# Designing a minibinder for a Desulfolutivibrio response regulator

The target is a response regulator transcription factor from Desulfolutivibrio, possibly just one of its domains.

Target sequence: MLIVDSDPLALAYHTHILSRHFCVATAQNAAEALNRLRQNGPFSVVVSDLFLPSPDGRSFLSKVRRLCPDIVHIVLADNPTPETIMNVINNNTIFGFFCKSAPPTKVIRKIRAALELHRQQTSLPLPYTRDVLSQEERSFLNELACSRPC

Starting binder: SAANARLKKAIAFLRAAPGIELDDETILILLVEALKLAGVDASKIPGAIEISPKELLKAVKEEEWENYEFYYDIKTGKLYRRRKKQ

In silico complex, binder last:
């Protein structure tokens, strides 16, 4: 699995915990993470911070999906806002979204489920995709995000 | 109430978003924001009792939230509930 975080203390902390359970590679930024995905693959699971230093930080999730369409992506975020949560869920295919304060046991369990999902996807003709959001769900996301009128 | 209508939509979203798991803190952020958008003056609501954010989350997880009306007080930022009339 690959873990990506621009905060060196958070990266070291999560790497220490997760390395007891998984084979972990690390990256400190989006460019390094993408390079590892190209050169050190294949990876089954990516666990990434939401705010990675890049010209368009949000594009990391989409770049990973373009490079590795079968990879399972879990987001760990520090103090996410409702707007941030909604933007990620609405614009990306992710397997989980957790606060960095989440109990490590929950994160470990989700990573195990992600590894199993990846194994199932590689045995299927097409990867699983999430369903298109309903009009009510989209309306709720827009209200919480406090976004400009669409 | 408008607050409970927004809370109902938030819960429906959390249940209908297949394959995505959110931790308790993330779920709570969304639930509180839904109530906050229709915030009220809780002192004007008879029988409203202050609750913690964890009590809101527990009520949603245990499927007991429909027995109550929940509120966000715009003056204090605290959460309240009142038992629904049948």
């Amino acid at each position: 699995m690959l873990i990506v975080d621009s905060d060196p203390l958070a990266l070291a902390y999560h790497t220490h915990i997760l390395s007891r359970h998984f084979c972990v590679a690390t990256a400190q930024n989006a460019a390094e993470a993408l390079n590892r995905l190209r050169q050190n693959g294949p990876f089954s699971v990516v666990v990434s911070d939401l705010f990675l230093p890049s010209p368009d930080g949000r594009s990391f999730l989409s770049k990973v999906r373009r490079l590795c369409p079968d990879i399972v992506h879990i987001v760990l975020a520090d103090n996410p806002t409702p707007e941030t949560i909604m933007n990620v869920i609405n614009n990306n295919t992710i397997f989980g979204f957790f606060c960095k304060s989440a109990p490590p046991t929950k994160v470990i369990r989700k990573i195990r489920a992600a590894l199993e999902l990846h194994r199932q996807q590689t045995s299927l003709p097409l990867p699983y995709t999430r369903d298109v959001l309903s009009q009510e769900e989209r309306s709720f996301l827009n209200e919480l995000a406090c976004s400009r009128p669409c | 109430s408008a607050a409970n209508a927004r809370l109902k939509k938030a819960i429906a979203f959390l249940r209908a978003a297949p394959g995505i798991e959110l931790d308790d803190e993330t779920i709570l952020i969304l639930l509180v924001e839904a109530l906050k958008l229709a915030g009220v003056d809780a002192s004007k609501i008879p029988g409203a009792i202050e609750i913690s954010p964890k009590e809101l989350l527990k009520a949603v997880k245990e499927e007991e939230w429909e027995n109550y009306e929940f509120y966000y007080d715009i003056k204090t930022g605290k959460l309240y509930r009142r038992r629904k009339k049948q």

All structures and binding effects described here are computed, and none has been measured.

## The loop at the target's strand

Q: What does E21F, in the loop between the binder's first two helices, do to the starting design?

A: Predicted binding is much stronger, and this mutant becomes the reference. Like the glutamate, F21 makes backbone hydrogen bonds with target F95 and F97 and lies against F98 and K110. The salt bridge to K110 is lost, while binder D23 gains a backbone hydrogen bond with F97. An aromatic ring probably suits F98 and the lysine's hydrocarbon stem better than a charge does.

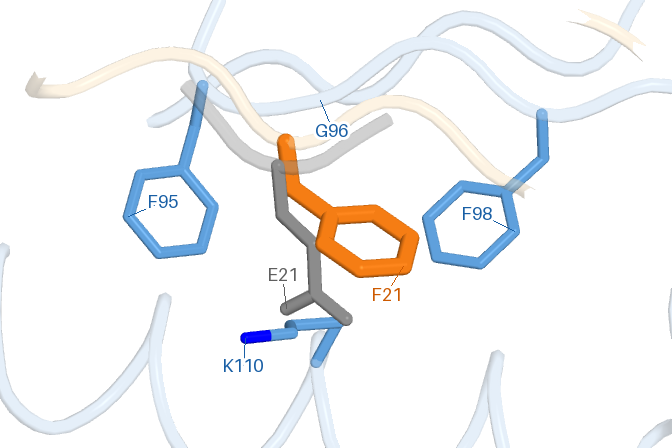
E21F beside target F95, F98 and K110, with the old side chain gray, the new one orange and target residues blue. Throughout, dashed lines are the polar contacts of just the one model drawn; the text goes by what most predictions agree on, which may be fewer bonds.

## Helix contacts on either side of the loop

Q: How does F13Y+A17K, in the first helix and the loop, compare?

A: It outperforms the reference in silico and takes its place. Binder F13 rests on target L133, E137, F140 and L141, whereas Y13 meets M86 and hydrogen-bonds to N90. Binder A17 only grazes L133 and E137, while the longer K17 lies on I89. The new hydroxyl may anchor this region on the target's helix, but either replacement could account for the gain.

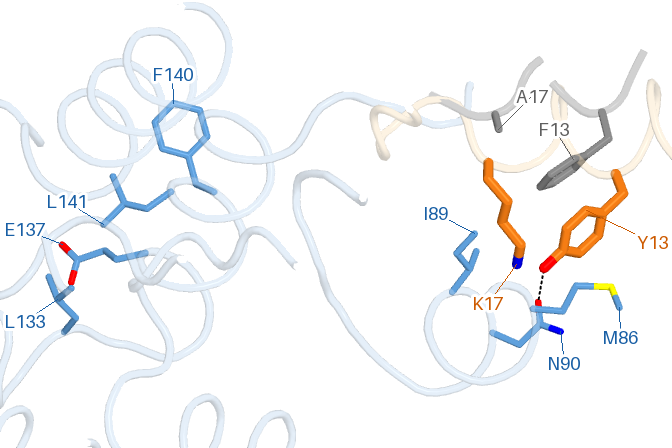
F13Y+A17K with target M86, I89, N90, E137 and F140.

Q: What follows from I29T in the second helix?

A: Predicted binding is weaker. Binder I29 covers target P80, P82 and I85, but threonine no longer reaches P80. A smaller, more polar side chain seems a poorer match for this nonpolar patch.

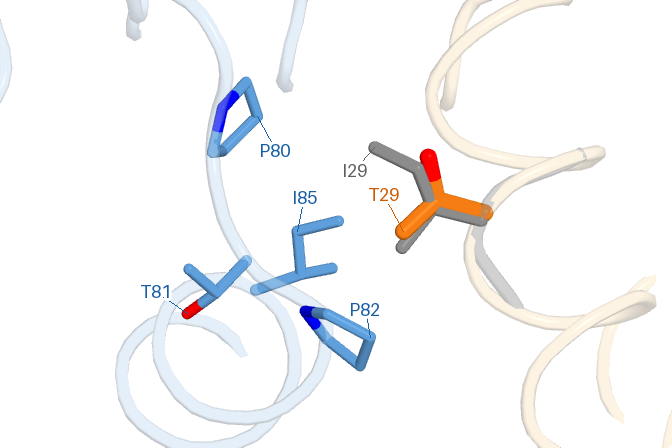
I29T near target P80, P82 and I85.

## The loop and the start of the second helix

Q: How does F21L+L30A fare?

A: It is expected to be a much weaker binder, and no reliable bound arrangement emerges. In the reference, binder F21 touches target F98 and K110, and L30, in the second helix, touches P82, I85 and M86. Shrinking both probably removes too much nonpolar contact.

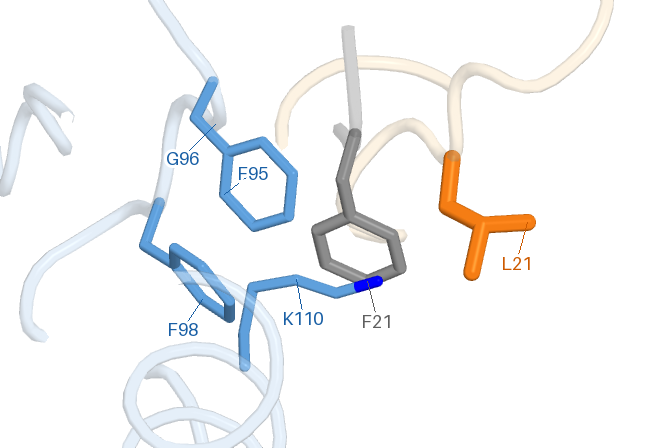
F21L beside target F95, F98 and K110.

Q: What about the loop replacement I20F?

A: The mutant is predicted to bind far more weakly, with its placement uncertain. Binder I20 sits against target I94. A rigid ring may not fit beside the loop's backbone pairing, though the contacts do not establish this.

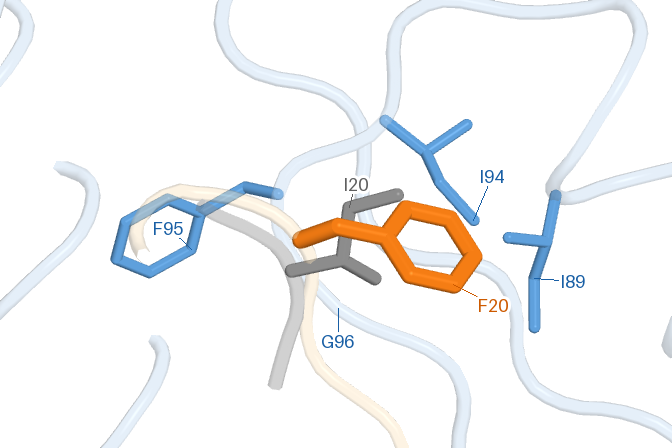
I20F near target I89, I94 and F95.

Q: What happens with F21E in the present reference?

A: Predicted binding is much weaker. The salt bridge to target K110 returns, and binder D23 loses its backbone hydrogen bond with F97. This mirrors E21F and suggests that the ring, with the backbone pairing that accompanies it, is worth more than the charge pair.

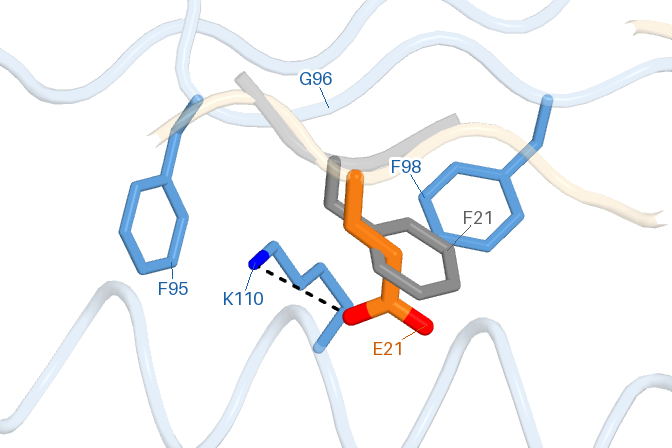
F21E beside target F95, F98 and K110.

Q: Where does D23N+E25S, spanning the loop and second helix, leave the design?

A: It underperforms badly in silico and has no dependable position on the target. In the reference, binder D23 hydrogen-bonds to target F97 and the backbone of C99, while E25 rests on C99. Removing two negative charges near target K106 may hurt, as may shortening residue 25.

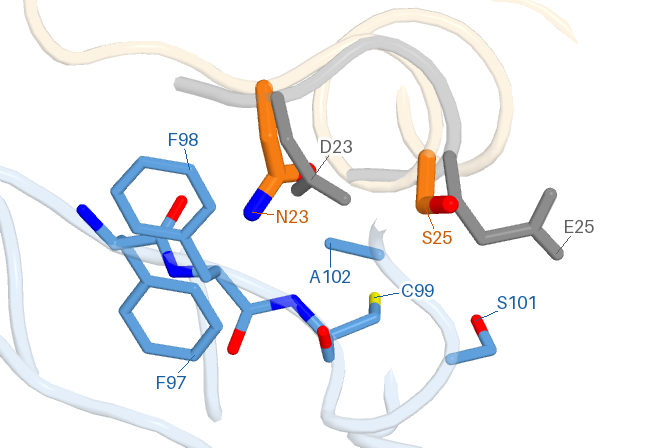
D23N+E25S near target F97, F98, C99 and S101.

Q: And K17W+D23E, both in the loop?

A: A much weaker binder is expected, and the modelled complex is unreliable. Tryptophan puts a bulky ring where binder K17 lies on target I89. Glutamate keeps D23's charge, but its extra carbon may spoil the hydrogen bond to target C99. Either could be responsible.

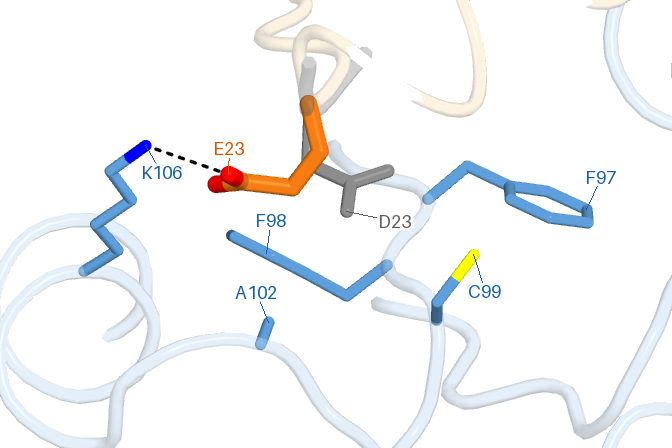
D23E near target F97, F98, C99 and K106.

Q: What if the pair is D23E+E33M?

A: Predicted binding is again far weaker, without a clear docking position. Binder E33, in the second helix, touches target P82, a surface methionine could plausibly suit. Suspicion therefore falls on the shared D23E, although it is never tested alone.

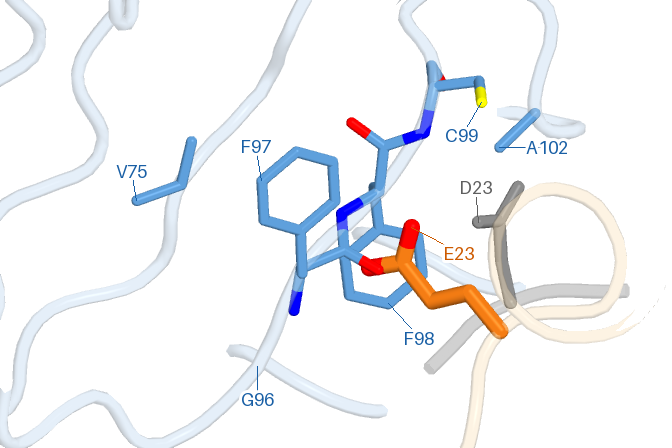
D23E beside target F97, F98, C99 and A102.

Q: What is the effect of F21E+E25P?

A: This mutant is predicted to bind much more weakly. Binder E21 again forms a salt bridge with target K110, and P25 still touches C99, but the binder shifts on the target. F21E alone carries a large penalty, so proline's own effect is unclear.

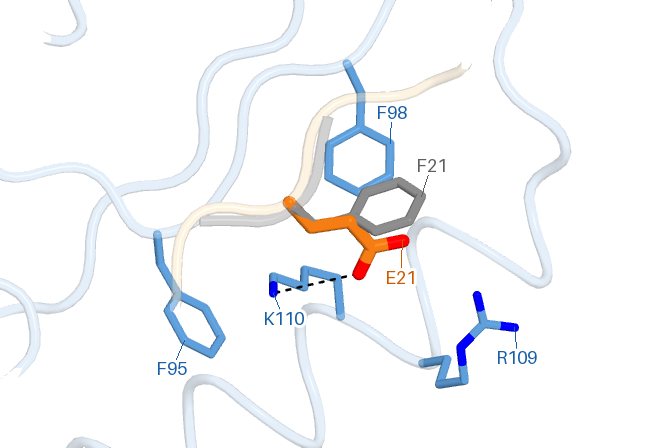
F21E with target F95, F98, R109 and K110.

Q: How do Y13G+T26N, one in each of the first two helices, perform?

A: They greatly underperform in silico, leaving the binding mode unresolved. Glycine removes the side chain that meets target M86 and N90, and may loosen the helix. Asparagine puts a polar amide where binder T26 touches the nonpolar target residues I85 and F97. Both are plausible costs.

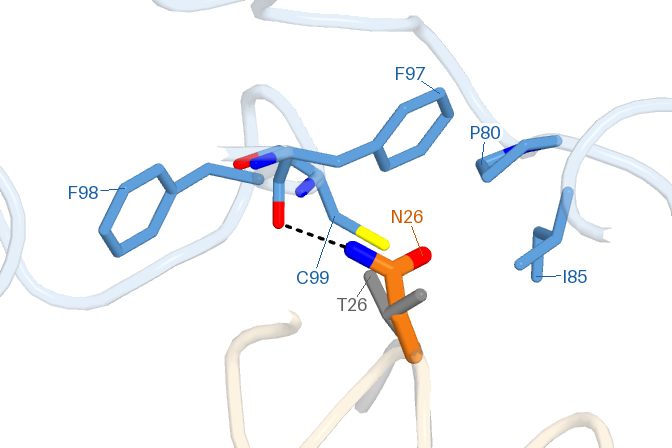
T26N near target I85, F97, F98 and C99.

Q: What comes of F21E+E25Q?

A: Predicted binding is weaker. Binder E21 pairs with target K110, Q25 keeps the contact with C99, and I20 now touches G96. The drop is smaller than with F21E alone, so glutamine may compensate in part, though the contacts do not clearly show how.

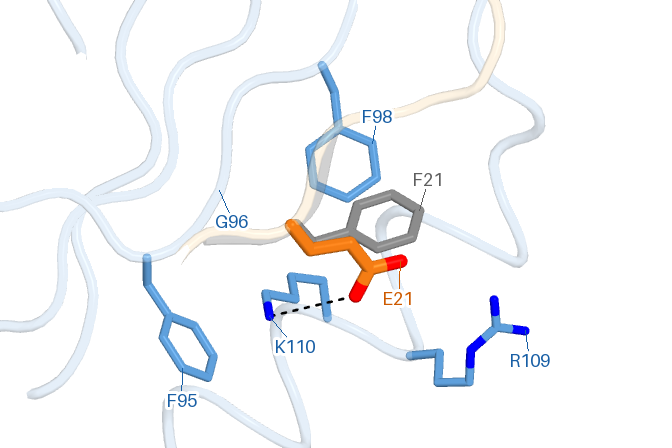
F21E near target F95, G96, F98 and K110.

## The second helix and its neighbors

Q: What does T26I+E33N do to the interface?

A: The mutant is predicted to bind more tightly and becomes the reference. Binder I26 keeps threonine's contacts with target I85 and F97 and adds F98 and C99, while N33 stays on P82. Binder D23 trades its hydrogen bond to C99 for a salt bridge with K106. Fuller nonpolar packing at position 26 is a likely explanation, but N33 may contribute.

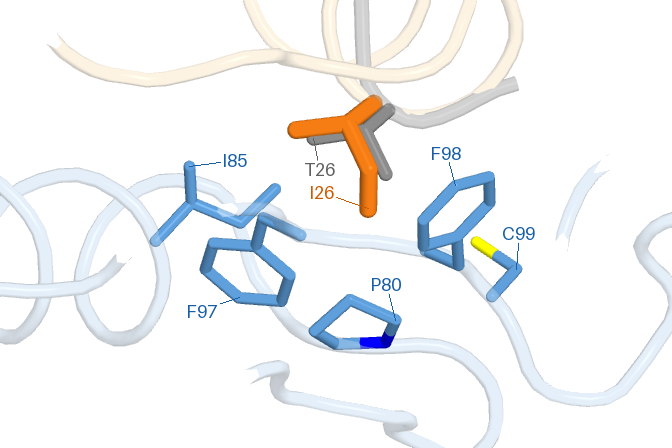
T26I among target I85, F97, F98 and C99.

Q: How does F21L behave on its own in this reference?

A: It is expected to be a weaker binder. Leucine keeps the backbone hydrogen bonds but leaves target F98 and K110 for A113. The binder shifts, and its D23 swaps the K106 salt bridge for the hydrogen bond to C99. Being nonpolar is apparently not enough at position 21, where the ring's shape seems to matter.

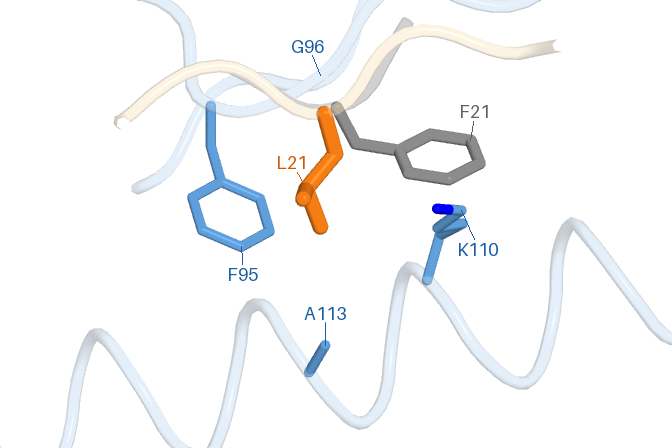
F21L near target F95, K110 and A113.

Q: What results from D23V+I26M?

A: Predicted binding is far weaker, and no trustworthy complex is found. Valine cannot form binder D23's salt bridge with target K106. Flexible methionine may also fit less snugly than I26 among target I85, F97, F98 and C99. Their effects cannot be separated.

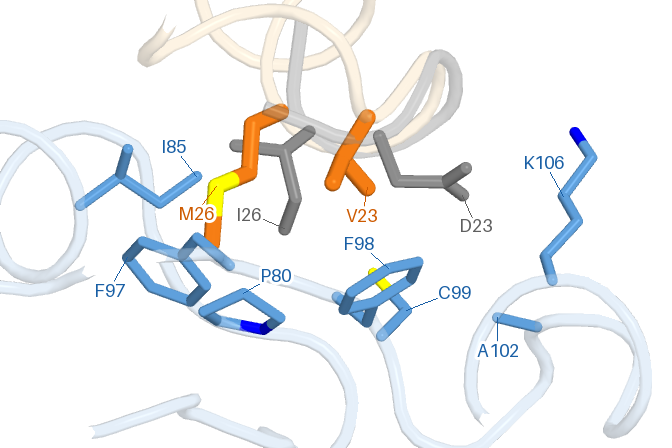
D23V+I26M with target I85, F97, C99 and K106.

Q: How does Y13F+I29Q measure up?

A: It underperforms in silico. Binder F13 still touches target M86 and N90 and adds I89, but loses tyrosine's hydrogen bonds to N90 and the M86 backbone. Binder Q29 keeps only I85, giving up P80 and P82. That loss echoes I29T, though either replacement could explain the result.

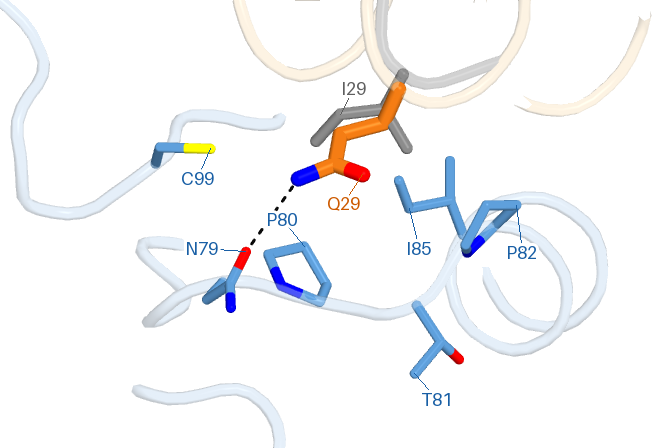
I29Q near target P80, P82 and I85.

## What this target wants

The best design carries E21F, F13Y+A17K and T26I+E33N. It is predicted to bind much more tightly than the starting binder, with a confidently modelled interface.

Final binder: SAANARLKKAIAYLRAKPGIFLDDEIILILLVNALKLAGVDASKIPGAIEISPKELLKAVKEEEWENYEFYYDIKTGKLYRRRKKQ

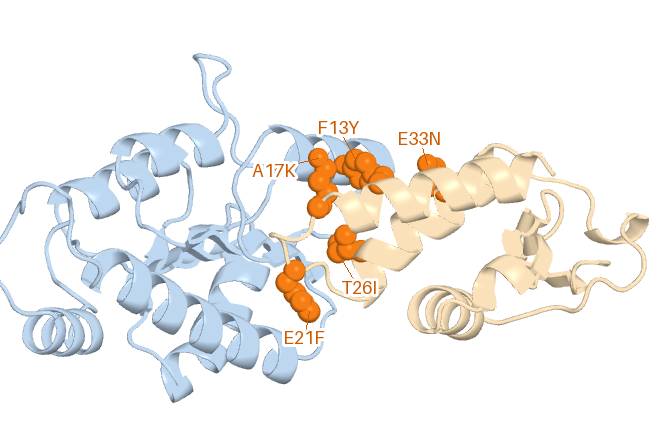
The final complex, with the target pale blue, the binder pale orange and side chains that differ from the start as orange spheres.

The predictions favor a binder loop that pairs its backbone with target F95 and F97, with phenylalanine at binder position 21 against F98 and K110. Beside it, they favor isoleucine at 20 and aspartate at 23, which joins binder D24 in pairing with target K106.

Along the second helix, the preferred design sets nonpolar I26, I29 and L30 over the target surface formed by P80, P82, I85 and F97. On the loop's other side, binder Y13 and K17 hydrogen-bond to target N90. The evidence for positions 13, 17, 23, 26 and 30 comes only from paired replacements, so it is less certain.

The predictions argue against glutamate or leucine at binder position 21, phenylalanine at 20 and polar side chains at 29. More tentatively, they discourage replacing binder D23, even with glutamate.